Mutating a nanobody against a Bacteroidota HNH domain-containing protein

Target (the HNH domain-containing protein, or possibly one domain of it): MSISTEVKRKLWASSGGYCGKPDCHADLFPFFESGEITNIEELAHIIGQRENGPRGKNNLPISQRDEFENIILLCPTCHTTIDKNPQLFPNDTIKQWKKNHVESIKNLFHAPKFDSRKEAAKYLRLLFAENKAIFDKYGPYSENAKTKPMETEFMWEKLSIQKLLPNNRKIESTVEQNQELLRDNEFGLFIEFKLHRAGFEYNKISGDVNSTVPTFPIDFENIFQ

Starting nanobody (VHH): QVQLQESGGGLVQAGGSLRLSCAASGSSISRYFMDWDRQAPGKQRELVATITRYGWTYYADSVKGRFTISRDNAKNTVYLQMNSLKPEDTAVYYCNALKLDDDGSIESYWGQGTQVTVSS

In silico complex, binder last:
């Protein structure tokens, strides 16, 4: 029995790359001294996968226990904690953790309002820089992709869904919230970026490798600058 | 399960071109990494080109700029366009489909190979 690729993609998109336990929120892609990013996510069953496992005595059929609604992304420490202490972490508590976490990720798109182009540009630069670092390290032209294409593309897929998609949504929301700061030549760049964001998101969530992604507008990284 | 059948090999003079095809059946190749490998007599099999699920391509240094891998998922087929062929390219060329399973193991399926001979 295994969790389907489609369920994994939904879990990745809804987690934002963070542990779903409320008092943790650990980054599931920690950075190490070598400059490498490692994926430490664990797919935790809320109702145990088997009847004799943690929280496994339940009317939910075994065949449905690998579905999206029954799985939460956790770091290894939190996953072990809930499975070793099932009496302290009943099903309904963990279901509420997941619901709250998904809602918090949606609320990350609540964008700040800035008084000046300089402040807006400074904020956006951090998001662009993270996206660029991921692309340079794990994207198609990276040294990692040339030497380890299978492992690198797998990491790129997870980082795209869990980091790039939320960052791109935050960039879009921030520019929308601060539209009065745009110059005339920047409106077109923003429209092109929105098309790129939507197409890239569709490509990564649907798994349709044949979908066409509109080109990222090259001057957009300098918006508000 | 994926079955792979290579075609397009043959005899060609140095400087010439060939296009190899790898037709897949049994399953769609859209979820597979597709490789072309080659093996010359008395030598170990070597990776020539890779195309990923998203269409990223990578090549051995010995063939960069001369060979182009491509895939057509609708036709369930992978191609290797070989230009500026050299006698050193003489080998049996194999198509390989690879998929990484959830447990970290690699499913791998090979074709039977097609001979490419480049005369001087």

The site was a mostly helical surface of the target. The nanobody's CDR2 lay against the acidic target residues E153 and E157 and the neighboring P140, A145, P149 and W156. CDR1 and CDR3 met at target M150, with CDR3 also reaching F154 and K8. All structures and outcomes here were computed, and none came from a binding experiment.

Numbering runs sequentially along each chain and follows no antibody scheme. Mutations are always in the nanobody, and each variant is compared with the parent sequence, meaning the best design up to that point.

1. D102Y replaced a CDR3 aspartate that formed a salt bridge with target K8. The result was a large predicted loss. The variant could not be placed reliably on the target, so its contacts are unknown. Tyrosine has no negative charge to offer a lysine, and losing that pairing is a plausible cause.

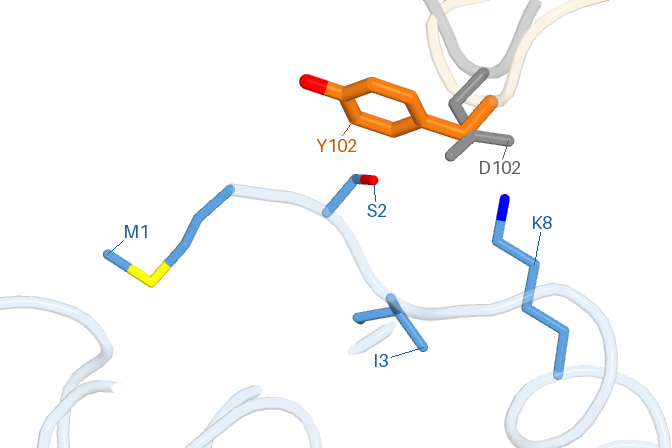
D102Y overlaid on the parent's pose near target M1, S2, I3 and K8, with the old side chain in gray, the new one in orange and target residues in blue. Only one of the repeated predictions is pictured each time, with dashes for its possible hydrogen bonds; the discussion ignores those that don't recur across predictions.

2. R53F/Y54F/L100Y changed both CDR2 and CDR3. R53 had formed salt bridges with target E153 and E157, while sitting near the like-charged R9. Y54 had hydrogen bonded to E157 and rested against E153 and V209, and L100 had touched M150 and F154. Predicted binding was greatly reduced, and no dependable binding geometry emerged. Removing both the charge and the hydroxyl that faced the glutamates may have been costly, but the mutations cannot be judged separately.

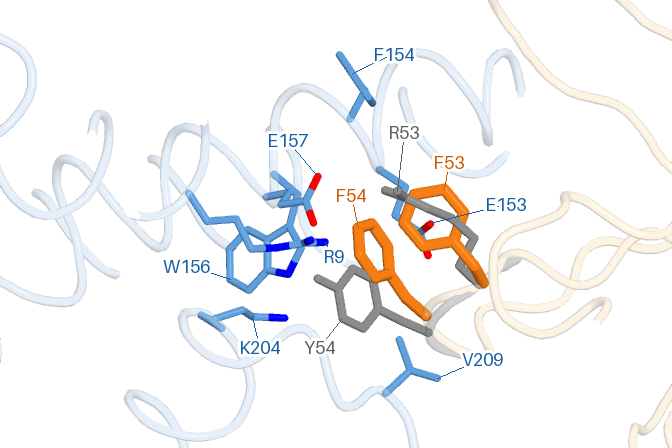
R53F and Y54F overlaid on the parent's pose, with target R9, E153, E157 and V209.

3. L100V shortened the CDR3 leucine that lay against target M150 and F154. This variant was predicted to bind much worse, and its position on the target was uncertain. Valine is also hydrophobic, but it is shorter and branches next to the backbone, so it may have been unable to cover the patch in the same way.

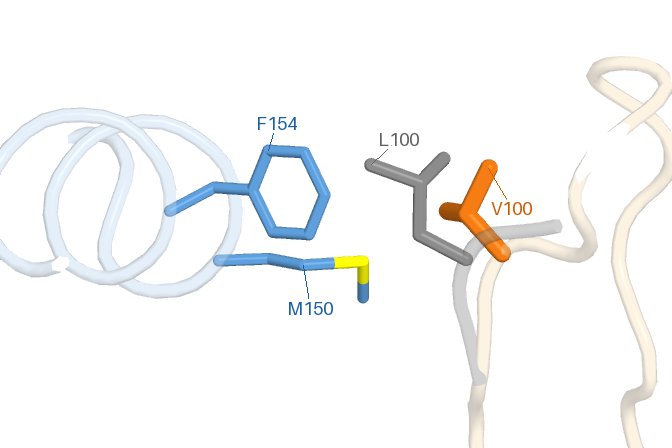
L100V overlaid on the parent's pose beside target M150 and F154.

4. Y58K exchanged a CDR2 tyrosine that hydrogen bonded to the backbone of target P140 and leaned on A145, K146 and P149. The mutation was expected to reduce affinity sharply, and the complex could not be modelled with confidence. A flexible lysine probably substitutes poorly for a flat ring here, and it would bring a positive charge close to K146.

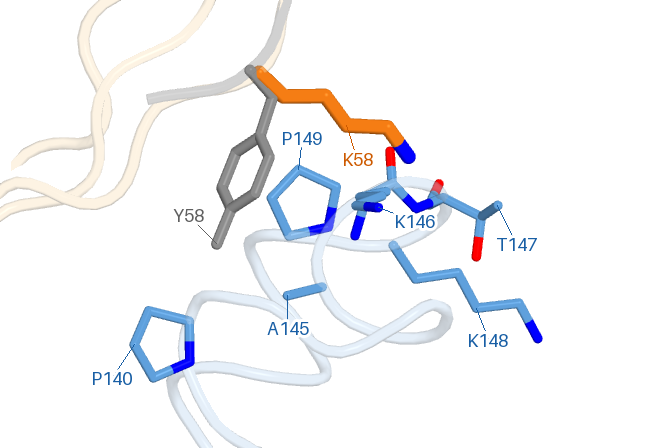
Y58K overlaid on the parent's pose, with target P140, A145, K146 and P149.

5. R53K/W56Y/Y58H altered three CDR2 residues. R53 had paired with the target glutamates, W56 had spanned G139, P140, A145, E153 and W156, and Y58 had covered the P140 and P149 area. A large predicted loss followed, with no trustworthy pose to inspect. Each swap kept some of the original chemistry in a smaller side chain, so together they may have filled the site less well. The share of each is unknown.

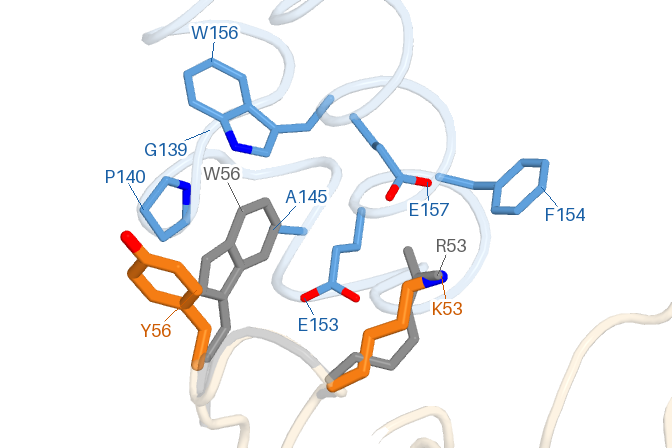
W56Y and R53K overlaid on the parent's pose, with target P140, A145, E153, W156 and E157.

6. R53Y/Y54H/L98R replaced the two CDR2 residues facing target E153 and E157, along with a CDR3 leucine that touched M150. Predicted binding fell steeply, and the new contacts could not be established. The lost salt bridges and a charge placed beside a methionine are both possible reasons. The starting sequence remained the parent.

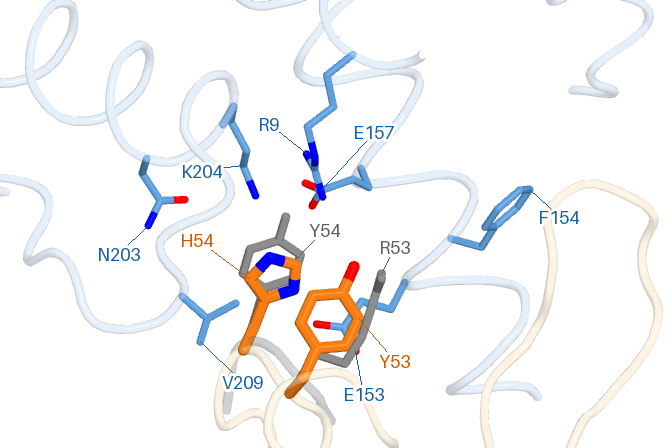
R53Y and Y54H near target R9, E153, E157 and V209.

7. F33G removed the CDR1 phenyl ring that pressed against target M150 and E153. This produced a large predicted gain, and the variant became the parent sequence. G33 only grazed M150, but the nanobody shifted so that its T50 met M150 and its T52 met P149 and M150. The shift gave up the R53 salt bridge to E153, the Y54 hydrogen bond to E157 and the Y58 hydrogen bond to P140. The ring had probably been holding CDR2 away from a closer fit, which shows how a residue can make contacts and still be in the way.

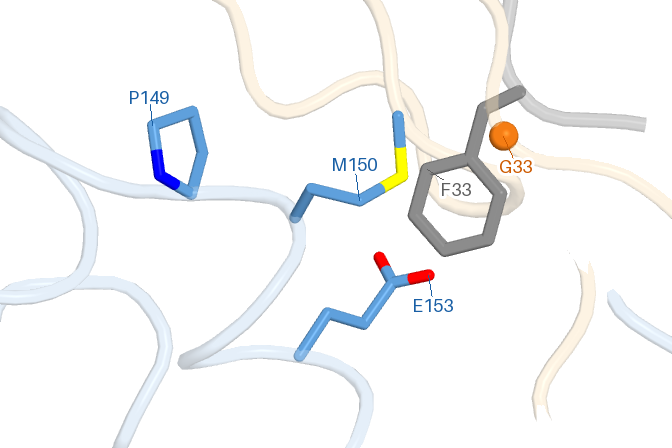
F33G beside target P149, M150 and E153.

8. T50I put a larger, nonpolar side chain in place of the CDR2 threonine that now touched target P149 and M150. It was predicted to bind much worse than the F33G parent. I50 contacted the same residues, while the nanobody's W56 lost its contact with P149. The extra bulk may have disturbed the local fit in this background, although so small a change in contacts hardly explains the size of the effect.

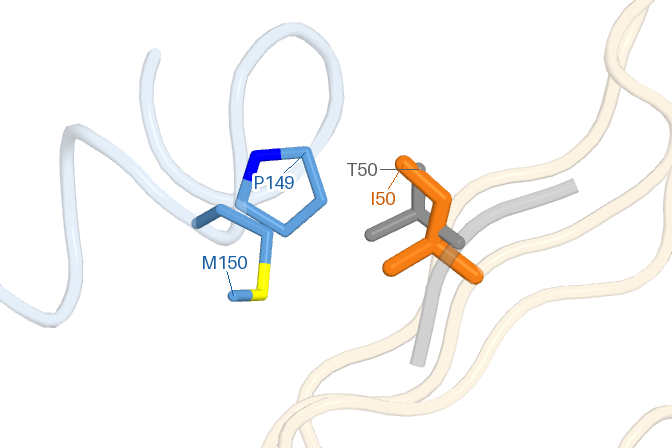
T50I next to target P149 and M150.

9. Y54L replaced a tyrosine that, in the shifted pose, hydrogen bonded to target N203 and lay against E153 and V209. Predicted binding was reduced. L54 kept the backbone hydrogen bond to E153 and touched E153, E157 and V209, but could not bond to N203. Elsewhere in the nanobody, R53 lost its hydrogen bond to the G207 backbone and its contact with V209, and W56 came away from P149. These losses may have added up with nothing to offset them.

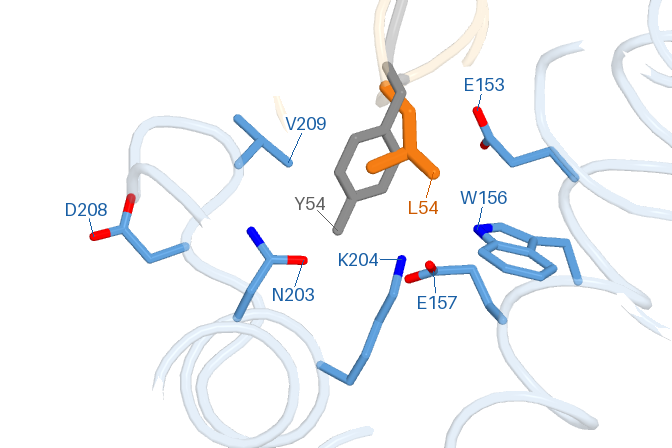
Y54L among target E153, E157, N203 and V209.

10. L100I moved the branch point of a leucine whose contact in this parent was with target F154. The outcome was a predicted loss, even though I100 reached M150 and E151 as well as F154. The contacts therefore do not account for it. As with valine, branching next to the backbone may have suited this part of the loop poorly.

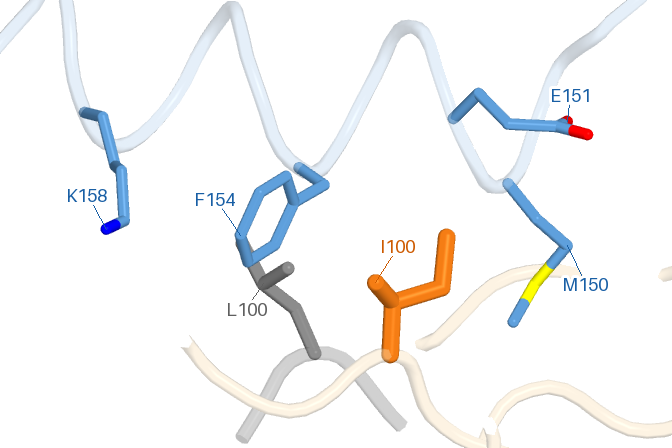
L100I with target M150, E151, F154 and K158.

11. T50I/Y54L/L100Y changed the threonine on target P149 and M150, the tyrosine bonded to N203 and the leucine on F154. Predicted binding was improved, and this became the parent sequence, with F33G retained. Y100 spread across M150, E151 and F154, I50 stayed on P149 and M150, and L54 lay against E153 and E157 with its backbone hydrogen bond intact. R53 again let go of G207 and V209, but W56 stayed on P149.

T50I and Y54L had each been a predicted loss alone, so it is tempting to credit a tyrosine ring covering the M150 and F154 patch. However, L100Y was never tried alone, and it had also been part of variant 2. The predicted gain belongs to the combination, whose members may depend on one another.

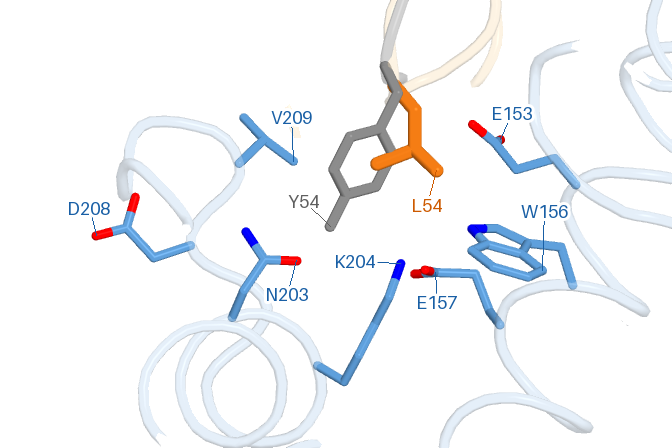
Y54L, one of this variant's mutations, with target E153, E157, N203 and V209.

12. Y100S swapped the ring lying across target M150, E151 and F154 for a small polar side chain. This was expected to reduce affinity greatly. S100 made no lasting contact with the target, and a new contact between nanobody L54 and target V209 did not compensate. Serine kept a hydroxyl, which suggests that the ring's reach and surface were what mattered.

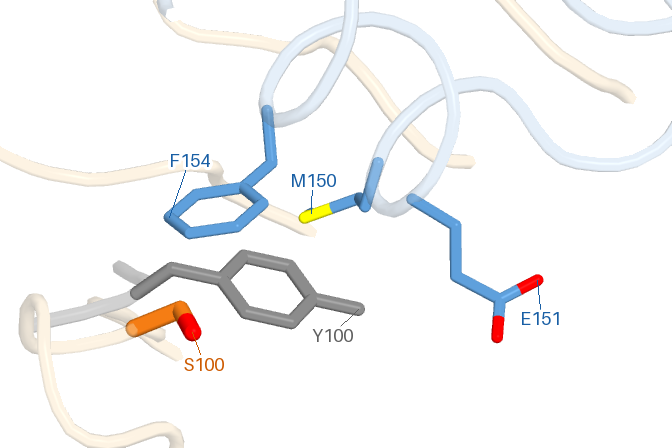
Y100S facing target M150, E151 and F154.

13. L98G removed the CDR3 side chain that rested on target M150. Predicted binding was essentially unchanged, and the parent kept L98. G98 only brushed M150, while R53 regained its G207 hydrogen bond and V209 contact and lost its backbone hydrogen bond to E153. The leucine may have contributed little because I50, T52 and Y100 also covered M150, or the changes at R53 may have offset its removal.

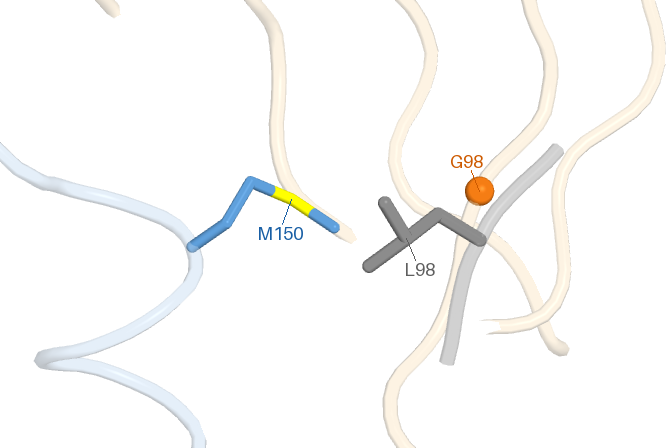
L98G beside target M150.

14. Y100G took away the whole side chain that covered target M150, E151 and F154. The variant was predicted to bind far worse. Like serine, glycine held no stable contact with the target, which supports the idea that this patch needs covering. Added flexibility in the loop could also have contributed.

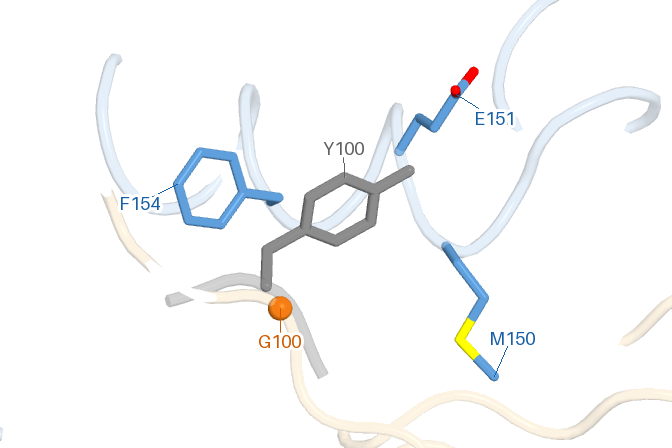
Y100G opposite target M150, E151 and F154.

15. Y100R put a long, positive side chain in place of the tyrosine on target M150, E151 and F154. There was a predicted loss, milder than with serine or glycine. R100 still touched F154 but no longer M150 or E151, and it formed no salt bridge with that glutamate. Its aliphatic stem probably replaced only part of the ring's surface.

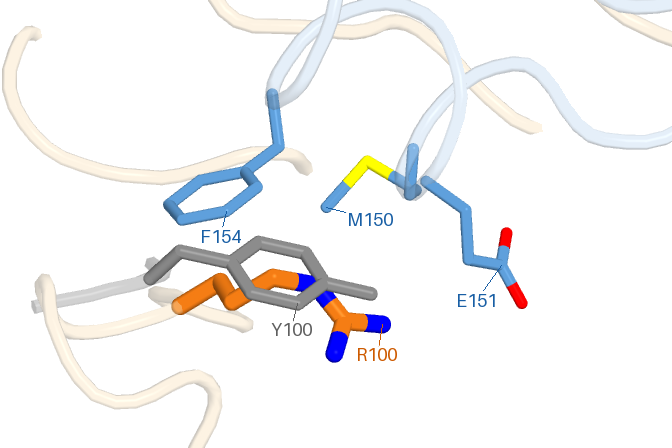
Y100R near target M150, E151 and F154.

16. Y100W/D103V/G104L enlarged the ring on target M150, E151 and F154 and changed two CDR3 residues at the rim, where D103 had skimmed N39 and G104 had skimmed F154. Predicted binding was much reduced. W100 touched the same residues as tyrosine, while V103 and L104 made no persistent target contact. Exposed hydrophobic groups, or the loss of a glycine that let the loop turn, could be responsible. Tryptophan itself cannot be judged from this combination.

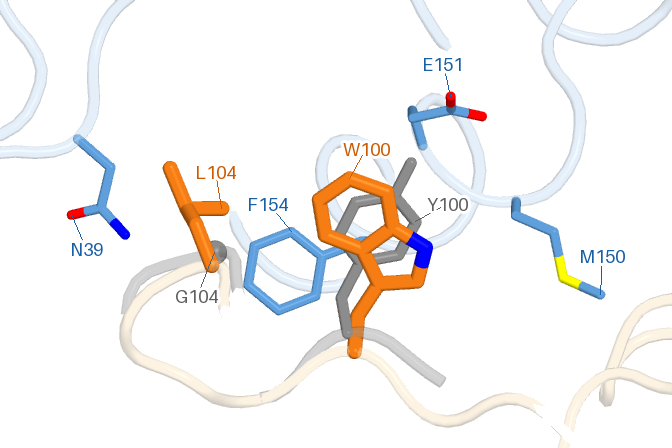
Y100W and G104L with target N39, M150, E151 and F154.

The best design overall was variant 11, carrying F33G/T50I/Y54L/L100Y. It was predicted to bind far better than the starting nanobody, and its modelled interface was of moderate confidence.

Final nanobody: QVQLQESGGGLVQAGGSLRLSCAASGSSISRYGMDWDRQAPGKQRELVAIITRLGWTYYADSVKGRFTISRDNAKNTVYLQMNSLKPEDTAVYYCNALKYDDDGSIESYWGQGTQVTVSS

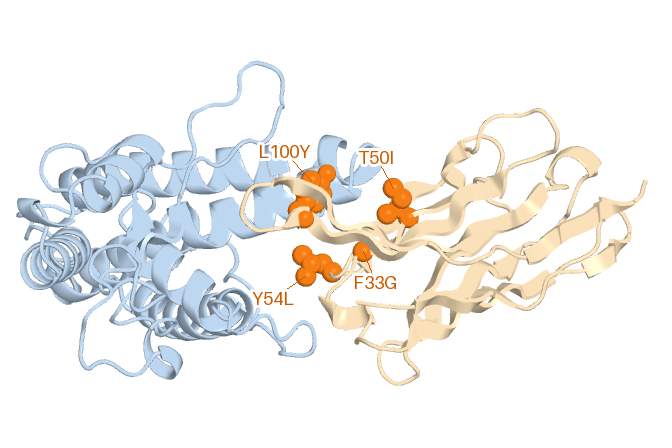
The whole final complex, with the target in pale blue, the nanobody in pale orange and the side chains that differ from the start as orange spheres.

For this target, the predictions favor a close, largely nonpolar fit around P149, M150 and F154. That meant leaving room at nanobody position 33, where glycine was the only replacement tried, so that positions 50 and 52 could approach. At position 100 they favor a broad side chain, with tyrosine preferred over serine, glycine and arginine. I50 and L54 were favored only together with Y100, and L98 appeared dispensable.

The rest of the modelled interface rested on CDR2 and one CDR3 charge. T52 and the backbones of R53 and L54 hydrogen bonded to target E153, and R53 paired with E157. W56 filled the surface between P140 and W156, Y58 rested on P149, and D102 paired with K8 while its backbone bonded to N39. The predictions favor keeping the acid at 102 and the aromatic ring at 58, based on single mutations in the starting design. The case for R53 and W56 is less direct, since they were only changed in combinations.

The choices to avoid, according to the predictions, are a phenylalanine at 33, lysine at 58, small or beta-branched residues at 100, and possibly hydrophobic residues at 103 and 104.